Substitutions in an antibody Fv modelled against a Salmonella transcriptional regulator

The starting design is an antibody Fv whose heavy chain (HC) and light chain (LC) sit across a largely helical surface of a helix-turn-helix transcriptional regulator from Salmonella enterica. All structures and outcomes described here come from computation, not measurement.

Target sequence: MHMNDDISCLFHSVSLELTSEKVALLIMSDYSKSWTIEELANNLLMSPSLFKKKMYNEVGSITTFINKLKLTEALRRLRTTNESVSKIATFLGYNSVSYFSKVFKKHLDLHPTDLRLKR

Starting design: VH: QVQLVQSGAEVKKPGSSVKVSCKASGGTFSLYGVSWVRQAPGQGLEYLGYIVPISGSANYNEKFKGRVTITADKSTSTAYMELSSLRSEDTAVYYCARRYIDPFDDRSYILVWGQGTMVTVSS VL: DVVMTQSPLSLPVTLGQPASISCRSSQSLLDSDFPPSLNWFQQRPGQSPRRLIYKASNRDSGVPDRFSGSGSGTDFTLKISRVEAEDVGVYYCMQSEFWPYTFGQGTKLEIK

Backbone model:
């Protein structure tokens, strides 16, 4: 199981038969790598068109799914470390802090700094 | 199923303060946001601010700067909104609302509202 | 602050007929990478508001498919394909792109 161990109270049924679960393993193995659709498809031994079809059926948007995986790790780091928002964004493979903050806001309706404890 | 239960109606004099509570029940207290919105009688909706209970971080609409304080008590799953220096224009129904926030839980897009708390400011 | 302007403010509709509500923002909500953070709320008489639409066109859970949202930039529309008696109430748009988040002034939908 390659789900985030720091969120142990969240149990998900794990099946390596789903294309999206295989993608999750690839993303979580190196959050900073920028994957193309072709690279993901090739790694899963699929044509790009079959890959897109399977991913659409399972999760809808590939980009949204990948962003959700990265946001889960972002939440963990914001809550458990003192890493800067910039370092977290870079670790997760975002090219800019502003784009990362937009992704964060669009999905969670919060800024990354809202998760920091007050001193 | 999550419910938000607010404290009861209040009648206040100008210049005083009011503190409205919003208790979450039937689920886990939101990690990510409790919002406060008000509605004057016969008027539209106005956003006051929000708090992230896990961190205690709060953000306020500048229109209410210095008069509004939003807090949370994680141990009781309760958020509070306190409005000071009350005026008759502050007469309104005050609502709390929250999202359950988990990137992979579709319920994260469900917005839950409290029943509202009428605050009347009169001499 | 971003000003949200709704039109019409009063909308009498015959049962079973379509209804359309317009919302215009004073600043563009356009984003090259994301749908606009534009929300629609319904408030039935005596009730708390209920979100119908988020990100301009996504229906919230449990919202009937006769409700649809569209638009981008500064111009947004809520449509009801066939108005039912339970649709009576006030409808608000709200932008959540720029802090502070702001609501339109509301559109009261009534049955003729």
């Amino acid at each position: 199981m390659h789900m985030n161990d720091d969120i142990s109270c969240l149990f998900h049924s794990v099946s390596l038969e789903l294309t999206s679960e295989k993608v999750a393993l690839l993303i979580m193995s190196d959050y900073s790598k920028s994957w193309t659709i072709e690279e993901l498809a090739n790694n899963l031994l699929m044509s790009p068109s079959l890959f897109k079809k399977k991913m659409y059926n399972e999760v809808g948007s590939i980009t949204t799914f990948i962003n959700k995986l990265k946001l889960t790790e972002a939440l963990r780091r914001l809550r458990t470390t003192n890493e800067s928002v910039s370092k977290i964004a870079t670790f997760l493979g975002y090219n800019s802090v502003s784009y990362f903050s937009k992704v964060f806001k669009k999905h969670l309706d919060l800024h990354p700094t809202d998760l920091r404890l007050k001193r | 199923q999550v419910q938000l239960v607010q404290s009861g109606a209040e009648v206040k004099k100008p210049g005083s303060s009011v503190k409205v509570s919003c208790k979450a029940s039937g689920g886990t207290f939101s990690l990510y946001g409790v919002s406060w919105v008000r509605q004057a009688p016969g008027q539209g909706l106005e956003y006051l601010g929000y708090i992230v209970p896990i961190s205690g971080s709060a953000n306020y609409n500048e229109k209410f700067k210095g008069r509004v304080t939003i807090t949370a008590d994680k141990s009781t799953s309760t958020a509070y909104m306190e409005l000071s220096s009350l005026r008759s224009e502050d007469t309104a129904v005050y609502y709390c609302a929250r999202r359950y926030i988990d990137p992979f839980d579709d319920r994260s897009y469900i917005l839950v509202w409290g029943q509202g708390t009428m605050v009347t400011v009169s001499s | 602050d971003v000003v949200m302007t709704q039109s019409p403010l009063s909308l009498p509709v015959t049962l079973g007929q379509p209804a359309s509500i317009s919302c215009r923002s004073s600043q563009s909500l356009l984003d090259s990478d994301f749908p606009p953070s534009l929300n629609w709320f319904q408030q039935r008489p005596g009730q708390s508001p209920r979100r119908l639409i988020y990100k301009a066109s996504n229906r919230d859970s449990g919202v009937p498919d006769r409700f649809s949202g569209s638009g981008s930039g500064t111009d947004f529309t809520l449509k009801i394909s066939r108005v039912e008696a339970e649709d009576v109430g006030v409808y608000y748009c709200m932008q959540s792109e720029f802090w502070p988040y702001t609501f339109g002034q509301g559109t009261k939908l009534e049955i003729k």

Numbering is sequential along each chain, and residues without an HC or LC prefix belong to the target. HC CDR3 lays hydrophobic side chains against Phe65, Leu69, Leu71, Leu75 and Leu108, while HC CDR2 gathers around Leu110 and Asp114. The LC faces Tyr99, Lys102, Lys105 and Lys106. Each variant is made from, and compared with, the best design so far, termed the parent sequence.

HC F29S+S30D changes two CDR1 residues, neither in steady contact with the target. Much tighter binding is computed, and both substitutions enter the parent sequence. HC Asp30 forms a salt bridge with Arg79, HC Ser29 makes no lasting contact, and gains elsewhere include HC Ile101 against Leu75. The new charge pair is a plausible cause, but the two substitutions cannot be credited separately.

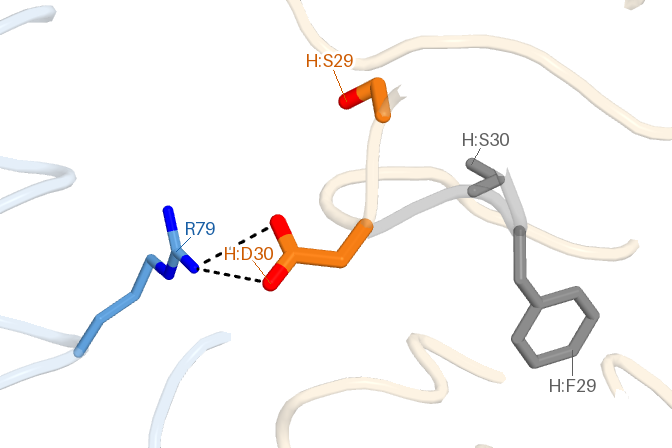
HC F29S+S30D near Arg79, with the old binder laid onto the new pose, old side chains in gray, new ones in orange and target residues in blue. Throughout, dashed lines are the polar contacts of just the one model drawn; the description keeps to bonds found in a majority of the models.

HC D106Q removes the charge from a CDR3 aspartate that only grazes Lys68. The variant is predicted to leave the binder far less able to bind, and is discarded. It cannot be placed reliably on the target. The aspartate may matter through attraction to the lysine, which needs no close contact.

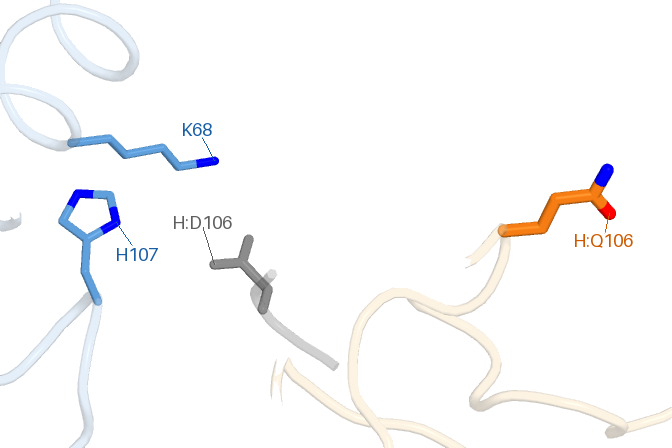
HC D106Q, laid onto the earlier design's pose, with Lys68 and His107.

HC S55Y replaces a CDR2 serine that hydrogen-bonds to the Asp114 backbone, rests against Leu115 and Arg116, and shares a main-chain hydrogen bond with Lys118. Its predicted affinity comes out far behind that of the parent sequence, which is kept. No dependable binding arrangement emerges, perhaps because an aromatic ring cannot fit where the small hydroxyl meets the target backbone.

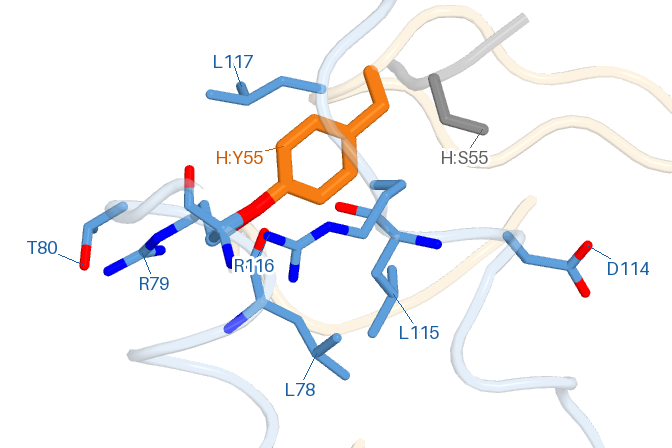
HC S55Y with target residues including Arg79, Asp114, Leu115 and Arg116.

LC D31E lengthens a CDR1 aspartate that forms a salt bridge with Lys102 and lies against Lys106. The variant is predicted to be affinity-lowering and is not retained. The glutamate keeps both interactions, and LC Phe34 gains contact with Tyr99, so the contacts do not explain the loss.

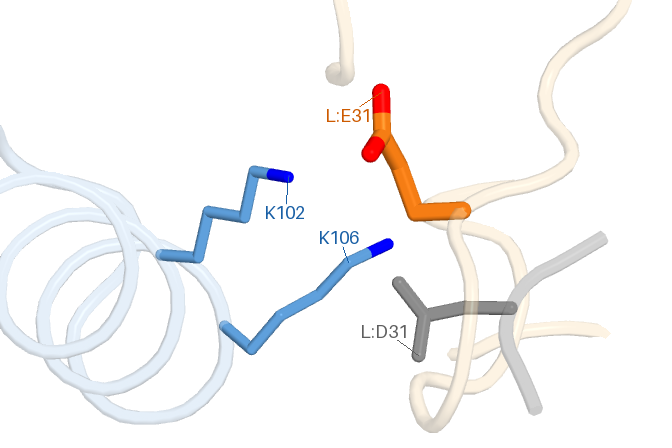
LC D31E with Lys102 and Lys106.

HC S57G removes a CDR2 side chain that rests against Asp114 and Lys118. With it applied, binding is expected to be roughly maintained, and the parent sequence stands. The glycine only brushes those residues, suggesting that the serine's packing contributes little.

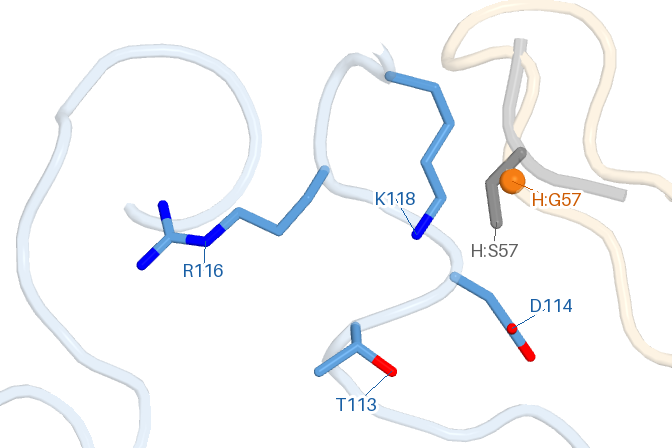
HC S57G with Thr113, Asp114, Arg116 and Lys118.

LC D33E lengthens a CDR1 aspartate that scarcely reaches Tyr99. Tighter binding is computed, and the substitution is carried forward. LC Glu33 lies against Tyr99 and hydrogen-bonds to it, while HC Asn59 gains a hydrogen bond to Asp114. The extra methylene probably brings the carboxylate within reach of the tyrosine.

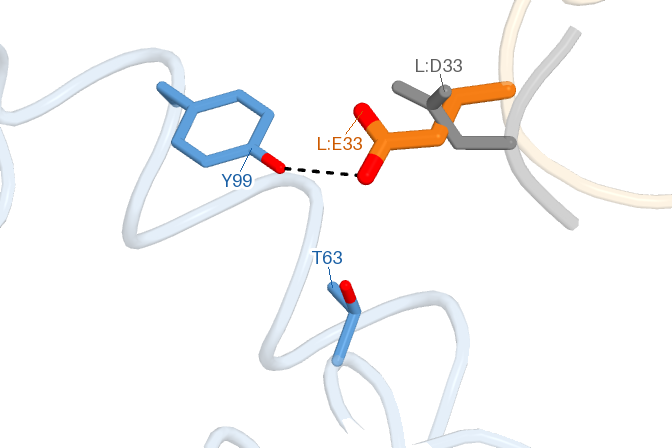
LC D33E with Thr63 and Tyr99.

LC E33R reverses the charge of the glutamate now bonded to Tyr99. In the model this leaves the binder far less able to bind, so the glutamate stays. No credible complex is obtained. A positive side chain may be poorly suited to a target helix that already carries Lys102, Lys105 and Lys106.

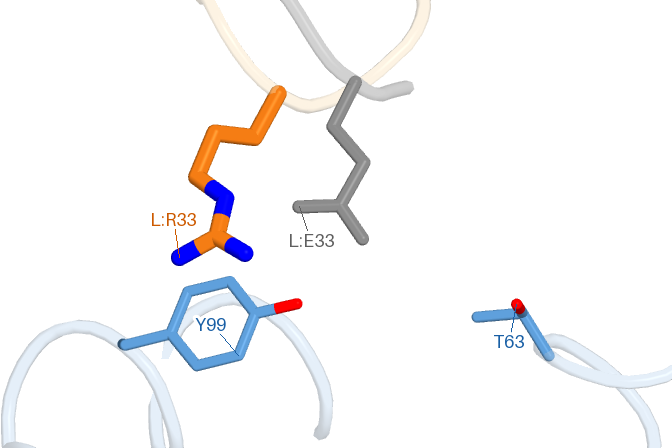
LC E33R with Thr63 and Tyr99.

LC D31L+E97V puts hydrophobic residues in place of the acids that pair with Lys102 and Lys106, respectively. Its computed affinity falls far behind that of the parent sequence, and it is dropped. The binder finds no well-defined position. Leaving the lysines without their charge partners is a likely cause, although the share of each substitution is unknown.

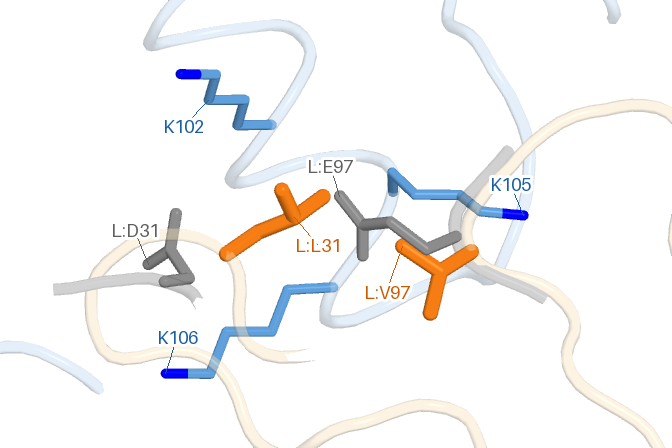
LC D31L+E97V with Lys102, Lys105 and Lys106.

HC S55D introduces an acid at the serine that bonds to the Asp114 backbone and touches Leu115 and Arg116. The variant is predicted to be strongly affinity-lowering and is set aside. Its placement is uncertain, but a carboxylate cannot donate a hydrogen bond as serine can, and may repel Asp114. Together with the tyrosine result, this suggests a need for a small, neutral side chain.

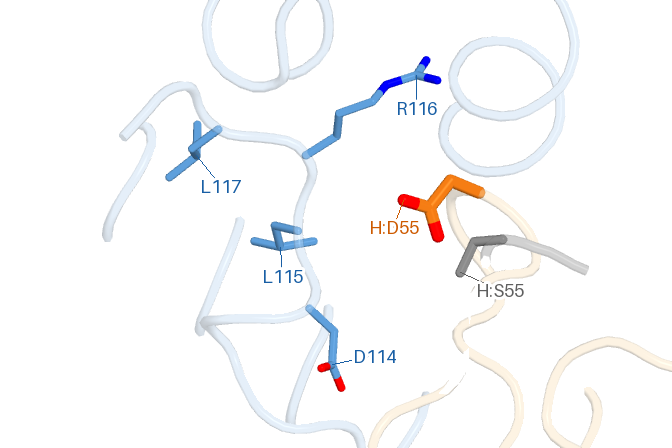
HC S55D with Asp114, Leu115, Arg116 and Leu117.

LC E33L exchanges the glutamate that contacts Tyr99 for a branched hydrocarbon. With this change, binding is expected to be greatly reduced, and the parent sequence is kept. The model settles on no reliable arrangement. Leucine cannot make the glutamate's hydrogen bond, and hydrophobicity alone apparently does not compensate.

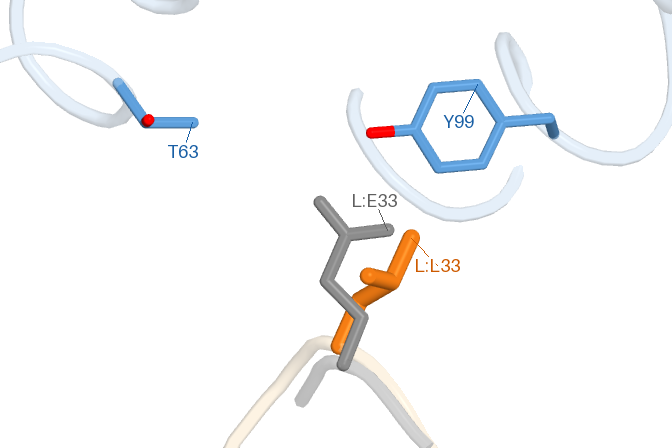
LC E33L with Thr63 and Tyr99.

HC Y100P + LC E33F changes a CDR3 tyrosine with no stable target contact, along with the same Tyr99-bound glutamate. Essentially unaltered binding is computed, and neither substitution is adopted. HC Pro100 likewise makes no stable contact. LC Phe33 rests on Tyr99 without a hydrogen bond, LC Phe34 joins it there, and HC Arg99 gains a salt bridge with Asp109. Aromatic packing may compensate where leucine cannot, though the proline could also be offsetting a loss.

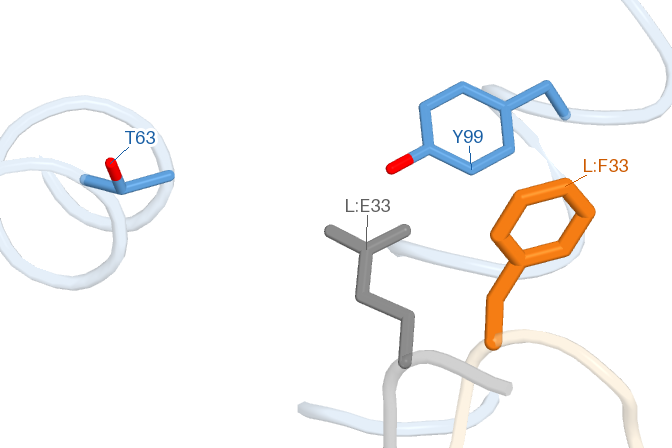
LC E33F with Thr63 and Tyr99.

HC F104D + LC S96D places acids in both CDR3 loops, replacing a phenylalanine that lies against Phe65, Lys68 and Leu69 and a serine whose backbone bonds to Lys105. The pair is predicted to leave the binder much less able to bind, and is discarded. No trustworthy pose results. Putting a charge on a largely hydrophobic patch is probably costly, but neither substitution is tested alone.

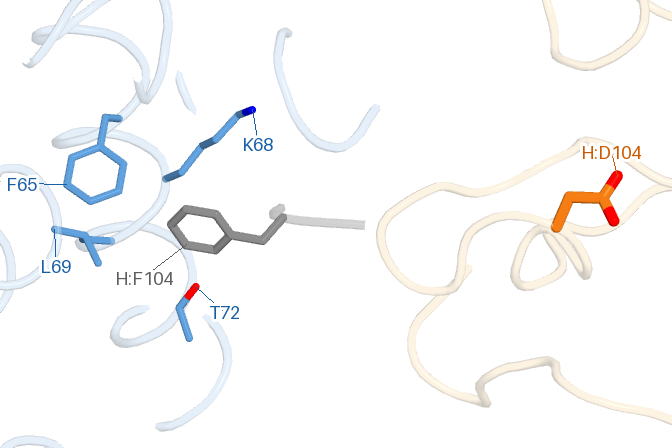
HC F104D, laid onto the earlier design's pose, with Phe65, Lys68, Leu69 and Thr72.

HC A58Q enlarges a CDR2 alanine that has no persistent contact with the target. Its predicted affinity comes out behind that of the parent sequence, so the alanine stays. The glutamine does not engage the target either. HC Ser57 gains a hydrogen bond to Asp114, but HC Val52 loses its packing there, HC Asn59 its hydrogen bond to that residue, and HC Arg99 its bond to the Asp109 backbone. The larger side chain may act indirectly by shifting the loop.

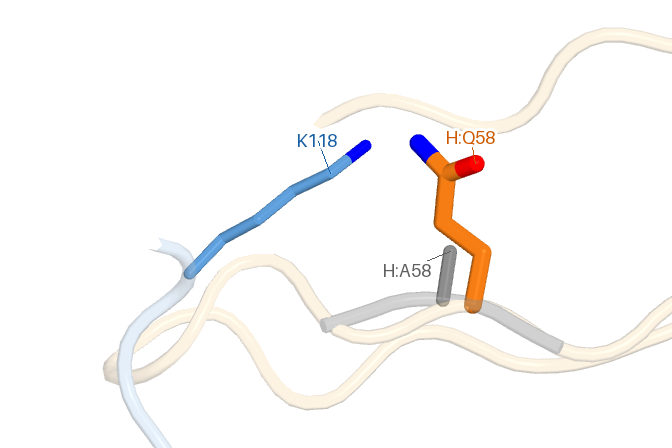
HC A58Q with Lys118.

HC G33L adds a side chain at a CDR1 glycine that has no persistent contact with the target. The variant is predicted to be affinity-enhancing and becomes the parent sequence. HC Leu33 meets Leu110, and HC Ser55 regains its main-chain hydrogen bond with Lys118. The leucine probably fills space around Leu110, extending the hydrophobic cover given by HC Tyr50, HC Val52 and HC Ile101.

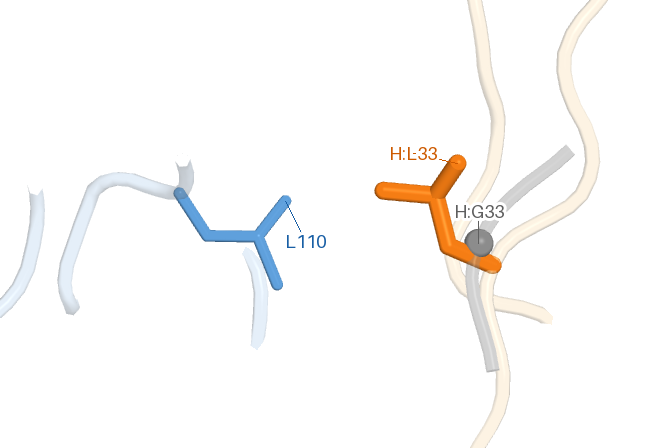
HC G33L with Leu110.

HC S57N puts an amide in place of the serine resting against Asp114. With it applied, binding is expected to stay about the same, and the serine is kept. The asparagine still touches Asp114 and hydrogen-bonds to the backbones of Thr113, Asp114 and Arg116, but HC Ser55 loses its contacts with Arg116 and Lys118. The gains and losses may cancel.

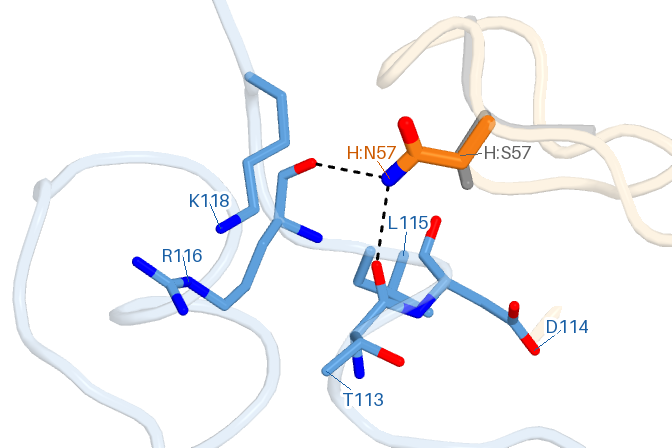
HC S57N with Thr113, Asp114, Leu115, Arg116 and Lys118.

HC P103L replaces a CDR3 proline nestled among Lys68, Leu71, Leu75 and Leu108. Weaker binding is computed, and the proline is retained. The leucine keeps Leu71 and Leu108, reaches Thr72 and bonds to Lys68 through its backbone, but no longer touches Leu75. HC Ile101 also loses Leu75, HC Leu31 loses Arg79, and HC Val52 loses Asp114. The compact, rigid proline probably lets the surrounding loops seat more closely.

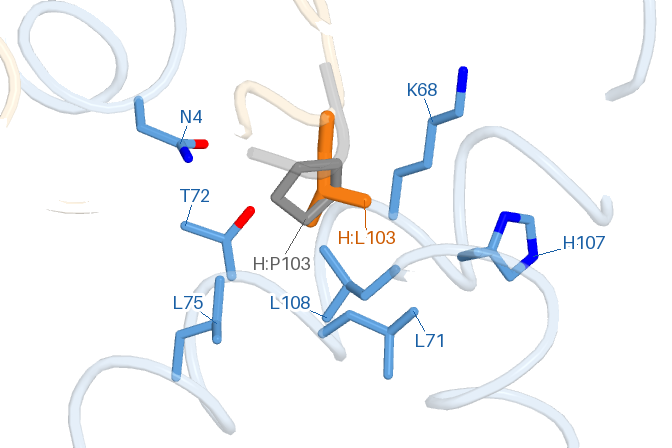
HC P103L with target residues including Lys68, Leu71, Thr72, Leu75 and Leu108.

The best design overall combines HC F29S+S30D+G33L with LC D33E. It is predicted to bind far better than the starting design, although confidence in its modelled interface is only moderate.

Final design: VH: QVQLVQSGAEVKKPGSSVKVSCKASGGTSDLYLVSWVRQAPGQGLEYLGYIVPISGSANYNEKFKGRVTITADKSTSTAYMELSSLRSEDTAVYYCARRYIDPFDDRSYILVWGQGTMVTVSS VL: DVVMTQSPLSLPVTLGQPASISCRSSQSLLDSEFPPSLNWFQQRPGQSPRRLIYKASNRDSGVPDRFSGSGSGTDFTLKISRVEAEDVGVYYCMQSEFWPYTFGQGTKLEIK

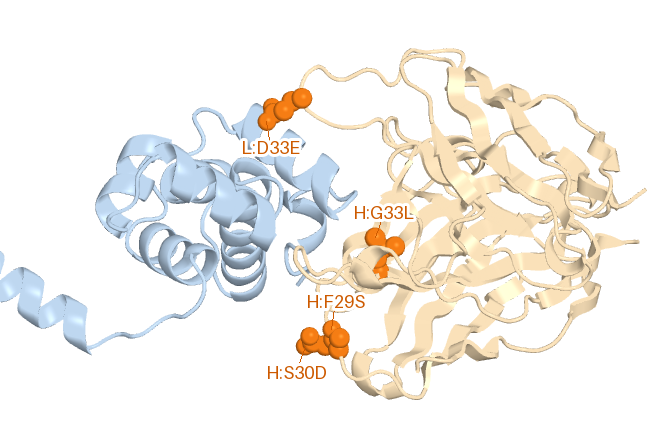
The whole final complex, with the target in pale blue, the binder in pale orange and side chains that differ from the start as orange spheres.

Against this target, the predictions favor a hydrophobic center flanked by acids. HC Ile101, the compact HC Pro103 and the aromatic HC Phe104 cover the leucine-rich surface, and a leucine at HC position 33 adds to the packing on Leu110. Around them, LC Asp31 pairs with Lys102, LC Glu97 with Lys106 and HC Asp30 (introduced together with HC Ser29) with Arg79, while HC Asp106 lies near Lys68. Length matters as well as charge: aspartate is preferred at LC position 31, but glutamate at LC position 33, where it reaches Tyr99 and where an aromatic ring may also be tolerated. Beside the Asp114 backbone, HC position 55 favors a small, neutral serine, whereas HC position 57 accepts glycine or asparagine.

The predictions disfavor removing the acids that face the lysines, placing arginine or leucine opposite Tyr99, putting bulk or negative charge at HC position 55, and enlarging HC Ala58 or HC Pro103. Charge in place of HC Phe104 is probably best avoided too.